# Fitting a nanobody to bile acid 7-dehydroxylase 1/3

This site on bile acid 7-dehydroxylase 1/3 from Eubacteriales poses a problem of mixed chemistry. Exposed backbone groups lie between nonpolar patches, with charged side chains nearby. A binder has to cover the greasy surfaces while making up for the hydrogen bonds that polar groups lose when water is displaced.

The target sequence: MTKSLARELGRSGIRVNAVAPGVTRTDMVAALPAEIVERISAPIPLGRIGEPEEVANVFLFLASDLSSYVTGTVISVDGAAQT

The starting nanobody (VHH): QVQLVETGGGLVQAGGSLRLSCAASGRTFGINQMAWFRQAPGTEREFVALIDIRGTPYYADSVKGRFVISRDNDKNMAYLQMNSLKSEDTAIYYCGALQFYYDSSGRLIEISDYWGQGTQVTVSS

Every structure and every effect on binding described here comes from computation, with no experiment behind it. Numbering runs sequentially along each chain and follows no antibody scheme. Each round makes one substitution in the nanobody and compares the result with the running best.

In the starting model, the binder's CDR1 loop meets the target from Gly22 to Thr24, and CDR2 reaches target Ile40 and Asp78. CDR3 extends from target Met28 to Phe59, while framework aromatics cover target Met28, Leu32 and Ile36.

## The CDR3 face and the edge of CDR2

Round 1 puts arginine in place of Leu98, a CDR3 residue resting against target Thr26. The variant ranks far lower than the starting design. No reliable pose emerges, so the cause can only be inferred: a long, charged side chain may not fit where leucine does.

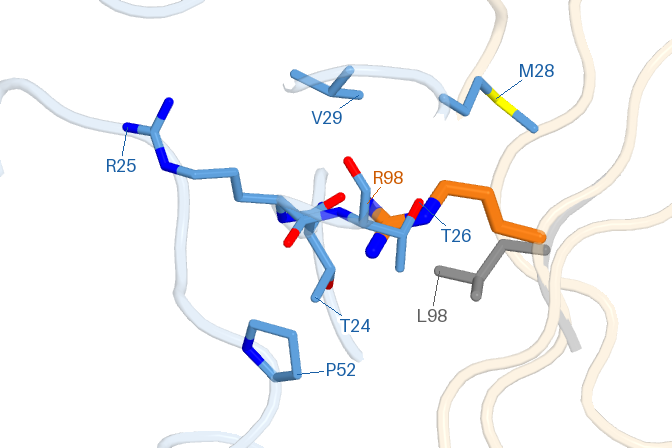
Arginine (orange) in place of Leu98 (gray), with target residues including Thr24, Thr26 and Met28 in blue. In every panel, a dashed line is a polar contact in that particular model; the text goes by what most predictions agree on, which may be fewer bonds.

Round 2 tries glutamine in place of Tyr59, which only grazes target Arg39 from CDR2. Computed binding goes up, and Gln59 joins the running best. Its backbone hydrogen-bonds to Arg39, so the new side chain probably acts indirectly, perhaps by letting the main chain settle closer.

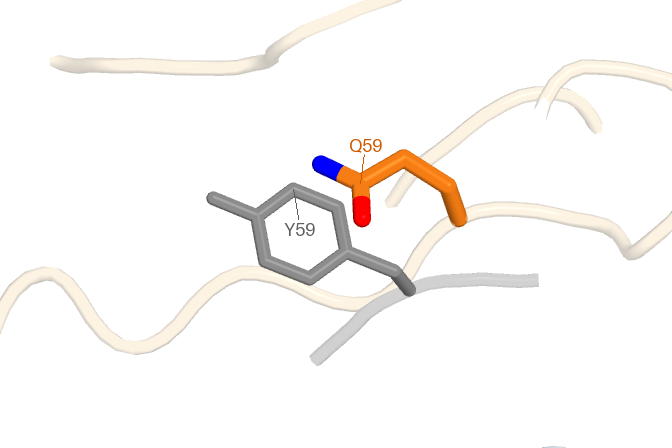
Glutamine in place of Tyr59, with no target residue near enough to be drawn.

Round 3 sets proline in place of Leu108, whose side chain lies on the target helix at Ala56 and Phe59. This design underperforms in silico by a wide margin. It cannot be placed on the target with confidence; proline plausibly removes nonpolar contact and also restricts the shape of CDR3.

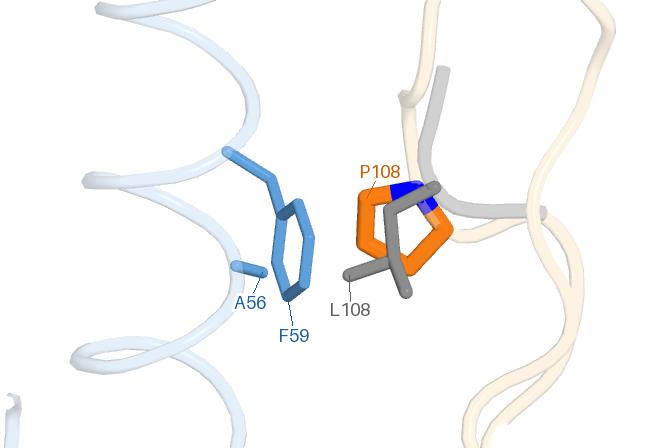
Proline in place of Leu108, beside target Ala56 and Phe59.

Round 4 tests tyrosine in place of Phe100, a CDR3 ring nestled among target Pro21, Thr24, Val55 and Phe59. The variant ranks worse. Tyrosine keeps those neighbours and adds a hydrogen bond to Thr24, so the contacts alone do not explain the loss. Stripping water from the hydroxyl may cost more than that bond returns.

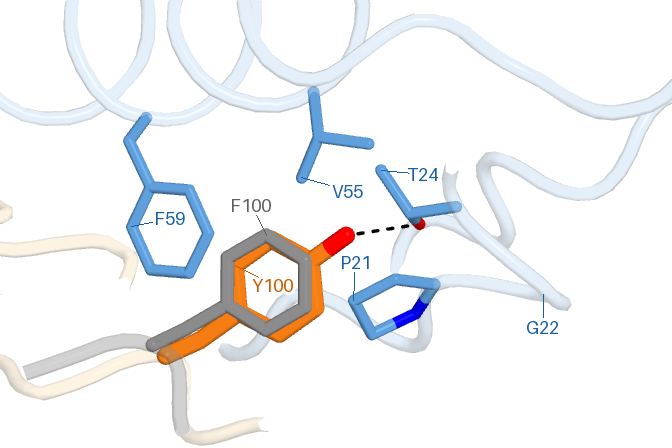
Tyrosine in place of Phe100, among target Pro21, Thr24, Val55 and Phe59.

## Along the target backbone from Pro21 to Met28

Round 5 introduces leucine in place of Gln33, a CDR1 residue that touches target Val23 and hydrogen-bonds to the backbone of target Thr24. Computed binding goes down. Leucine still meets Val23, but the bond is gone and the pose shifts: binder Leu50 gains target Ile40, for example, while binder Ala35 leaves target Met28. The amide likely helps align the two proteins.

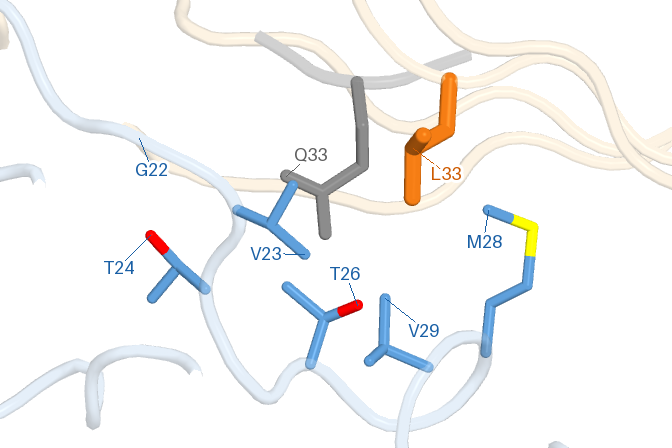
Leucine in place of Gln33, near target Gly22, Val23 and Thr24.

Round 6 puts isoleucine in place of Ala97, which brushes target Met28 from the base of CDR3. The design ranks far worse, and its position on the target is uncertain. A light contact need not mean spare room, and the branched side chain may crowd the binder residues already surrounding Met28.

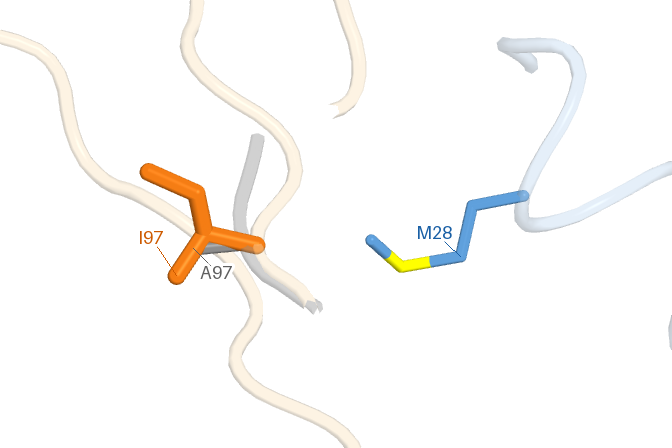
Isoleucine in place of Ala97, with target Met28.

Round 7 tries glutamine in place of Asn32, which in the current model hydrogen-bonds from CDR1 to the backbone of target Pro21. Computed binding goes down sharply. Glutamine leans on Pro21 without the bond, and other contacts rearrange, with binder Gln33 losing target Val23. An extra methylene seems to carry the amide out of bonding position.

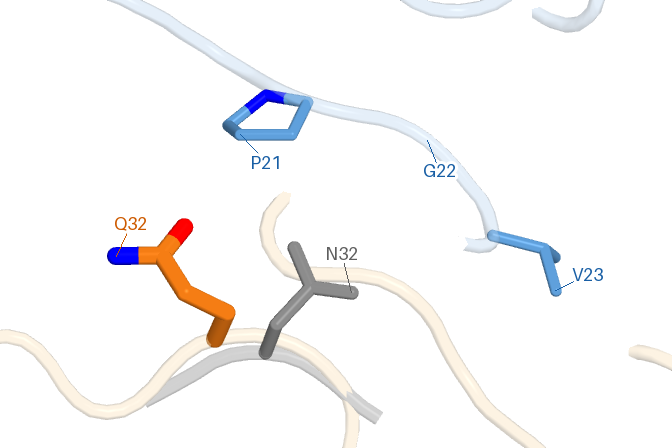
Glutamine in place of Asn32, alongside target Pro21, Gly22 and Val23.

Round 8 brings arginine in place of Asp113. This CDR3 aspartate hydrogen-bonds to target Thr26 and to the backbone of target Asp27 and Met28, and also rests against Met28. The variant ranks far lower and yields no dependable pose. A carboxylate suits the free backbone NH groups at the start of a helix, and arginine presumably cannot fill that acceptor role.

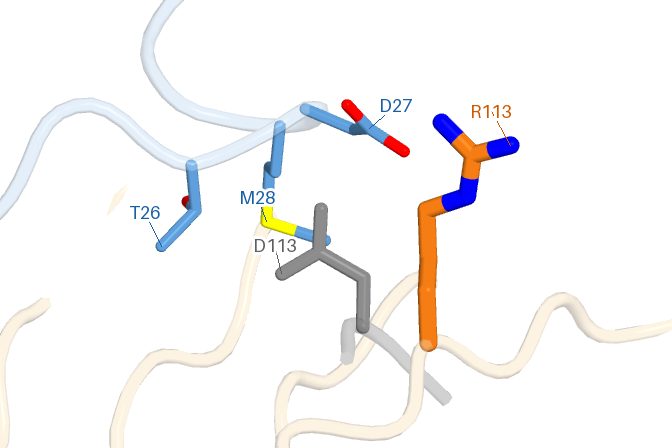
Arginine in place of Asp113, with target Thr26, Asp27 and Met28.

Round 9 tests arginine in place of Ile53, a CDR2 residue in faint contact with target Pro21. It outperforms the running best in silico, so Arg53 is carried forward with Gln59. The arginine lies against target Ala20 and hydrogen-bonds to the Pro21 backbone, while binder Leu98 picks up target Thr24. Its length and donor groups probably serve a carbonyl that isoleucine could not.

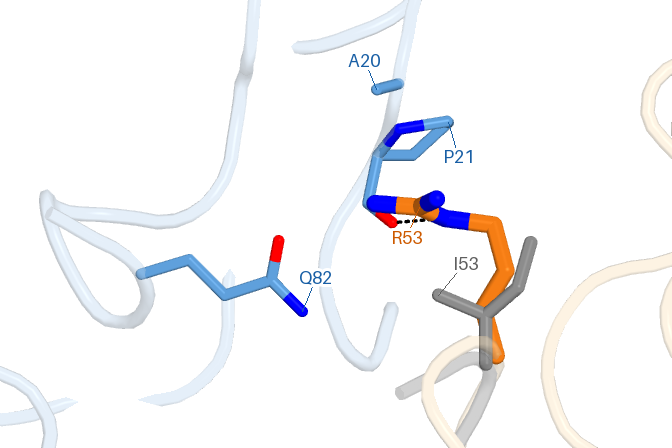
Arginine in place of Ile53, near target Ala20, Pro21 and Gln82.

Round 10 sets phenylalanine in place of Gln33, the partner of target Val23 and the Thr24 backbone. The result ranks far worse. The nanobody adopts a different pose, with the ring against target Ile40. Like leucine, phenylalanine lacks the amide, and its greater bulk may account for the larger disruption.

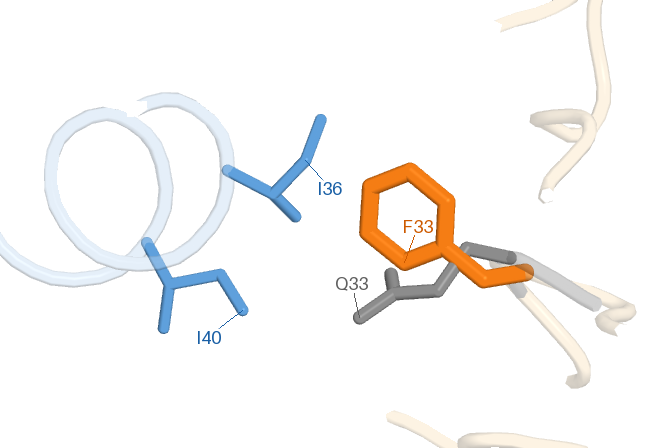
Phenylalanine in place of Gln33, with target Ile36 and Ile40.

## The Phe59 helix and the neighbouring backbone

Round 11 introduces asparagine in place of Leu108, which covers target Ala56 and Phe59. This variant underperforms in silico. Asparagine makes no lasting contact, although binder Ile109 moves onto target Phe59 and Leu60. A polar amide is probably a poor match for this greasy patch, and the neighbour's new contacts apparently do not compensate.

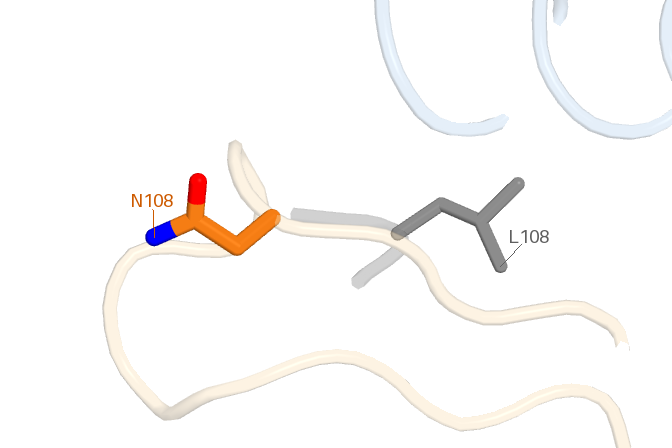
Asparagine in place of Leu108, shown in close-up.

Round 12 puts leucine in place of Asp113, the hydrogen-bonding partner of target Thr26, Asp27 and Met28. Computed binding goes down steeply, and no trustworthy pose is found. Since a cation and a hydrocarbon both fare poorly here, the simplest reading is that the aspartate's hydrogen bonds matter.

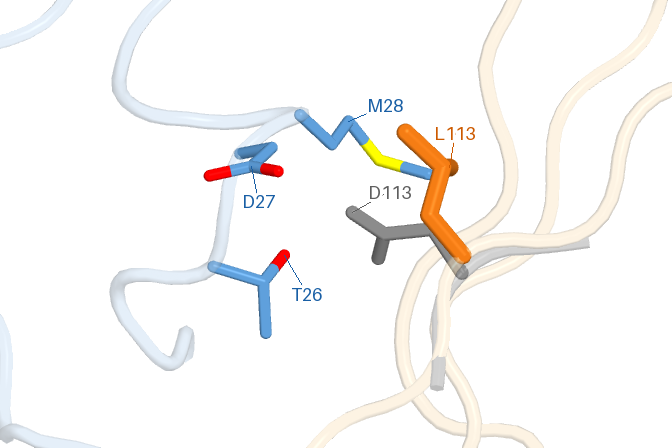
Leucine in place of Asp113, beside target Thr26, Asp27 and Met28.

Round 13 tries glycine in place of Asn32, which in this running best bonds to the backbone of target Gly22. The design ranks much lower. Glycine has no stable contact, and the changes spread, including loss of the salt bridge between binder Asp61 and target Arg39. Taken with the glutamine result, this suggests a need for a polar group at asparagine's particular reach.

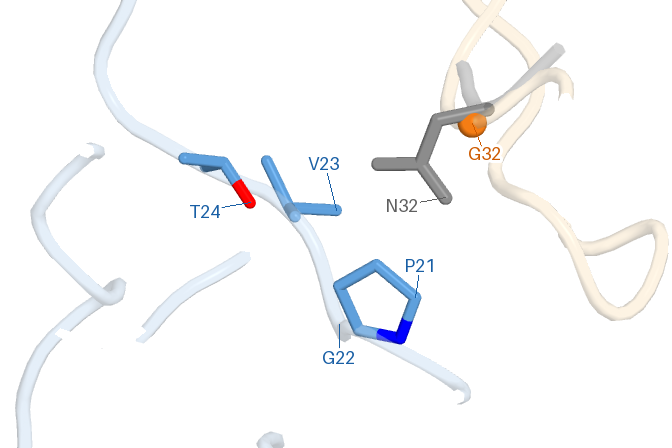
Glycine in place of Asn32, with the target stretch from Pro21 to Thr24.

Round 14 tests leucine in place of Ile111, a CDR3 residue sitting against target Pro52. Computed binding is essentially unchanged, and Ile111 stays. Leucine makes the same contact, which suggests that this spot accepts either branching pattern in a nonpolar side chain of this size.

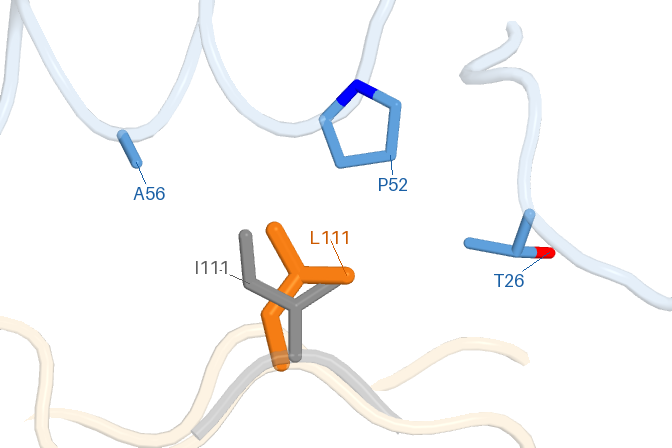
Leucine in place of Ile111, near target Thr26, Pro52 and Ala56.

## CDR2 and the flanks of the site

Round 15 sets phenylalanine in place of Tyr58, whose ring lies against target Arg39 and Ile40. The two designs rank about equally, and the running best keeps tyrosine. Phenylalanine meets the same residues, so the hydroxyl appears to contribute little.

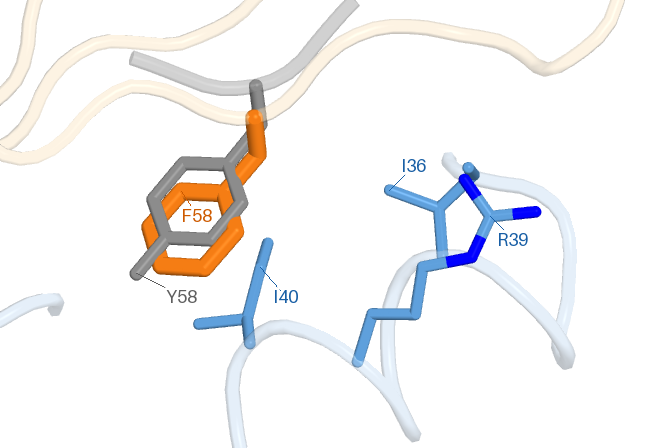
Phenylalanine in place of Tyr58, beside target Ile36, Arg39 and Ile40.

Round 16 brings threonine in place of Asp52, a CDR2 residue that scarcely reaches target Val23. The variant ranks higher, and Thr52 joins Arg53 and Gln59 in the running best. Threonine fits against target Val23 and Thr83, and binder Thr56 now touches Thr83 too. A neutral side chain with a methyl group is likely easier to bury beside valine than a carboxylate.

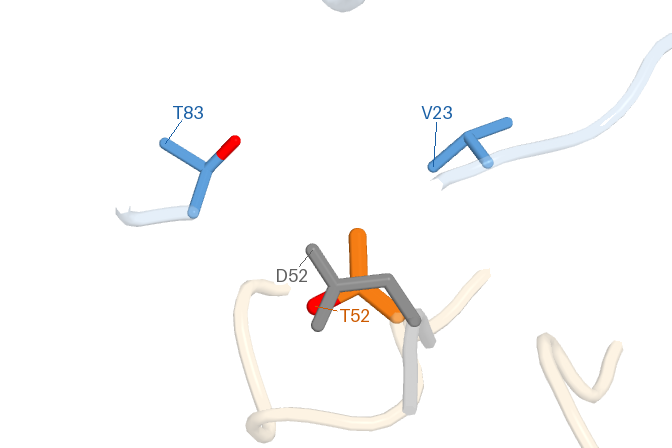
Threonine in place of Asp52, with target Val23 and Thr83.

Round 17 puts proline in place of Leu108 on this updated background, where the leucine still rests on target Ala56 and Phe59. The design ranks worse, though the drop is smaller than in round 3. Proline holds no consistent contact, while binder Phe37 gains one with target Met28. As with asparagine, losing leucine's cover of the helix is the likely cost.

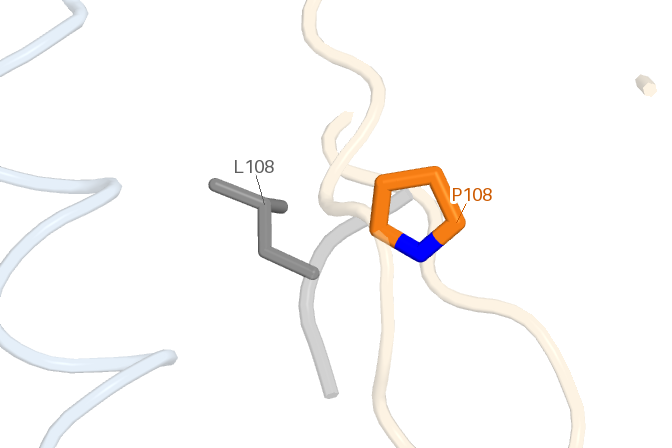
Proline in place of Leu108, shown in close-up.

Round 18 revisits phenylalanine in place of Tyr58, still against target Arg39 and Ile40 with binder Thr52 present. Computed binding holds about level, and tyrosine is retained. The contacts are again preserved, supporting the idea that the ring does the work.

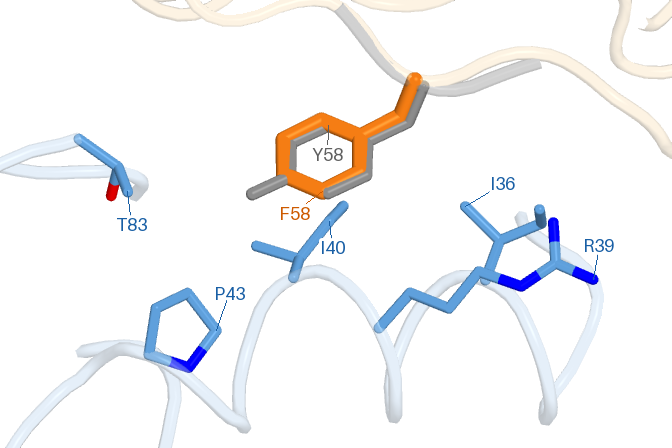
Phenylalanine in place of Tyr58, with target residues including Arg39, Ile40 and Thr83.

## The whole interface

The best design overall comes from round 16, with threonine in place of Asp52, arginine in place of Ile53 and glutamine in place of Tyr59. It ranks far higher than the start, and its interface is predicted with confidence.

Its sequence: QVQLVETGGGLVQAGGSLRLSCAASGRTFGINQMAWFRQAPGTEREFVALITRRGTPYQADSVKGRFVISRDNDKNMAYLQMNSLKSEDTAIYYCGALQFYYDSSGRLIEISDYWGQGTQVTVSS

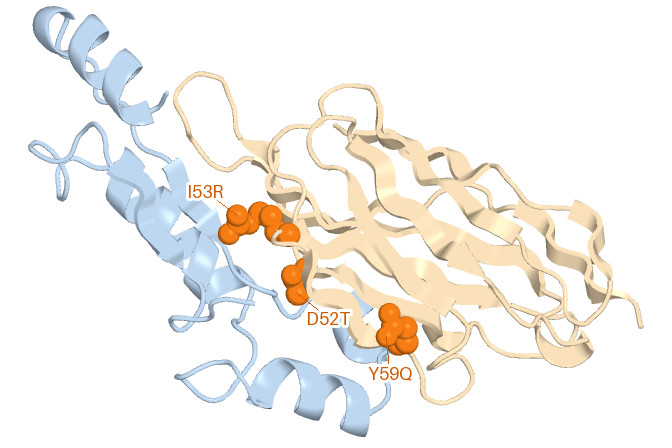
The whole final complex, with the target in pale blue, the binder in pale orange and the substituted Thr52, Arg53 and Gln59 as orange spheres.

The predictions favor a binder that meets the target's exposed backbone with well-placed polar groups. Binder Asn32 supplies a short amide to target Gly22, and binder Gln33 a longer one to target Thr24. Binder Asp113 presents a carboxylate to the target from Thr26 to Met28, and binder Arg53 extends a donor to target Pro21.

Around these bonds, the models favor nonpolar cover: binder Leu98 on target Thr24 and Thr26, binder Phe100 among target Pro21, Val55 and Phe59, and binder Leu108 on target Ala56 and Phe59. There is latitude at binder position 111, where isoleucine and leucine rank alike, and at 58, where tyrosine and phenylalanine do. The framework aromatics and the salt bridges from binder Arg54 to target Asp78 and from binder Asp61 to target Arg39 persist in the final model, but no round tests them directly.

All the predicted gains arise at CDR2 positions that previously made only glancing contact, with a small neutral residue favored at 52, a long donor at 53 and glutamine at 59. Such positions are not always free to change, since alanine is strongly favored over isoleucine at binder position 97. The predictions argue against resizing the binder's Asn32, making its Gln33 nonpolar or giving up its Asp113 carboxylate, and against bringing arginine to binder position 98, a hydroxyl to the ring at 100, or proline or asparagine to 108.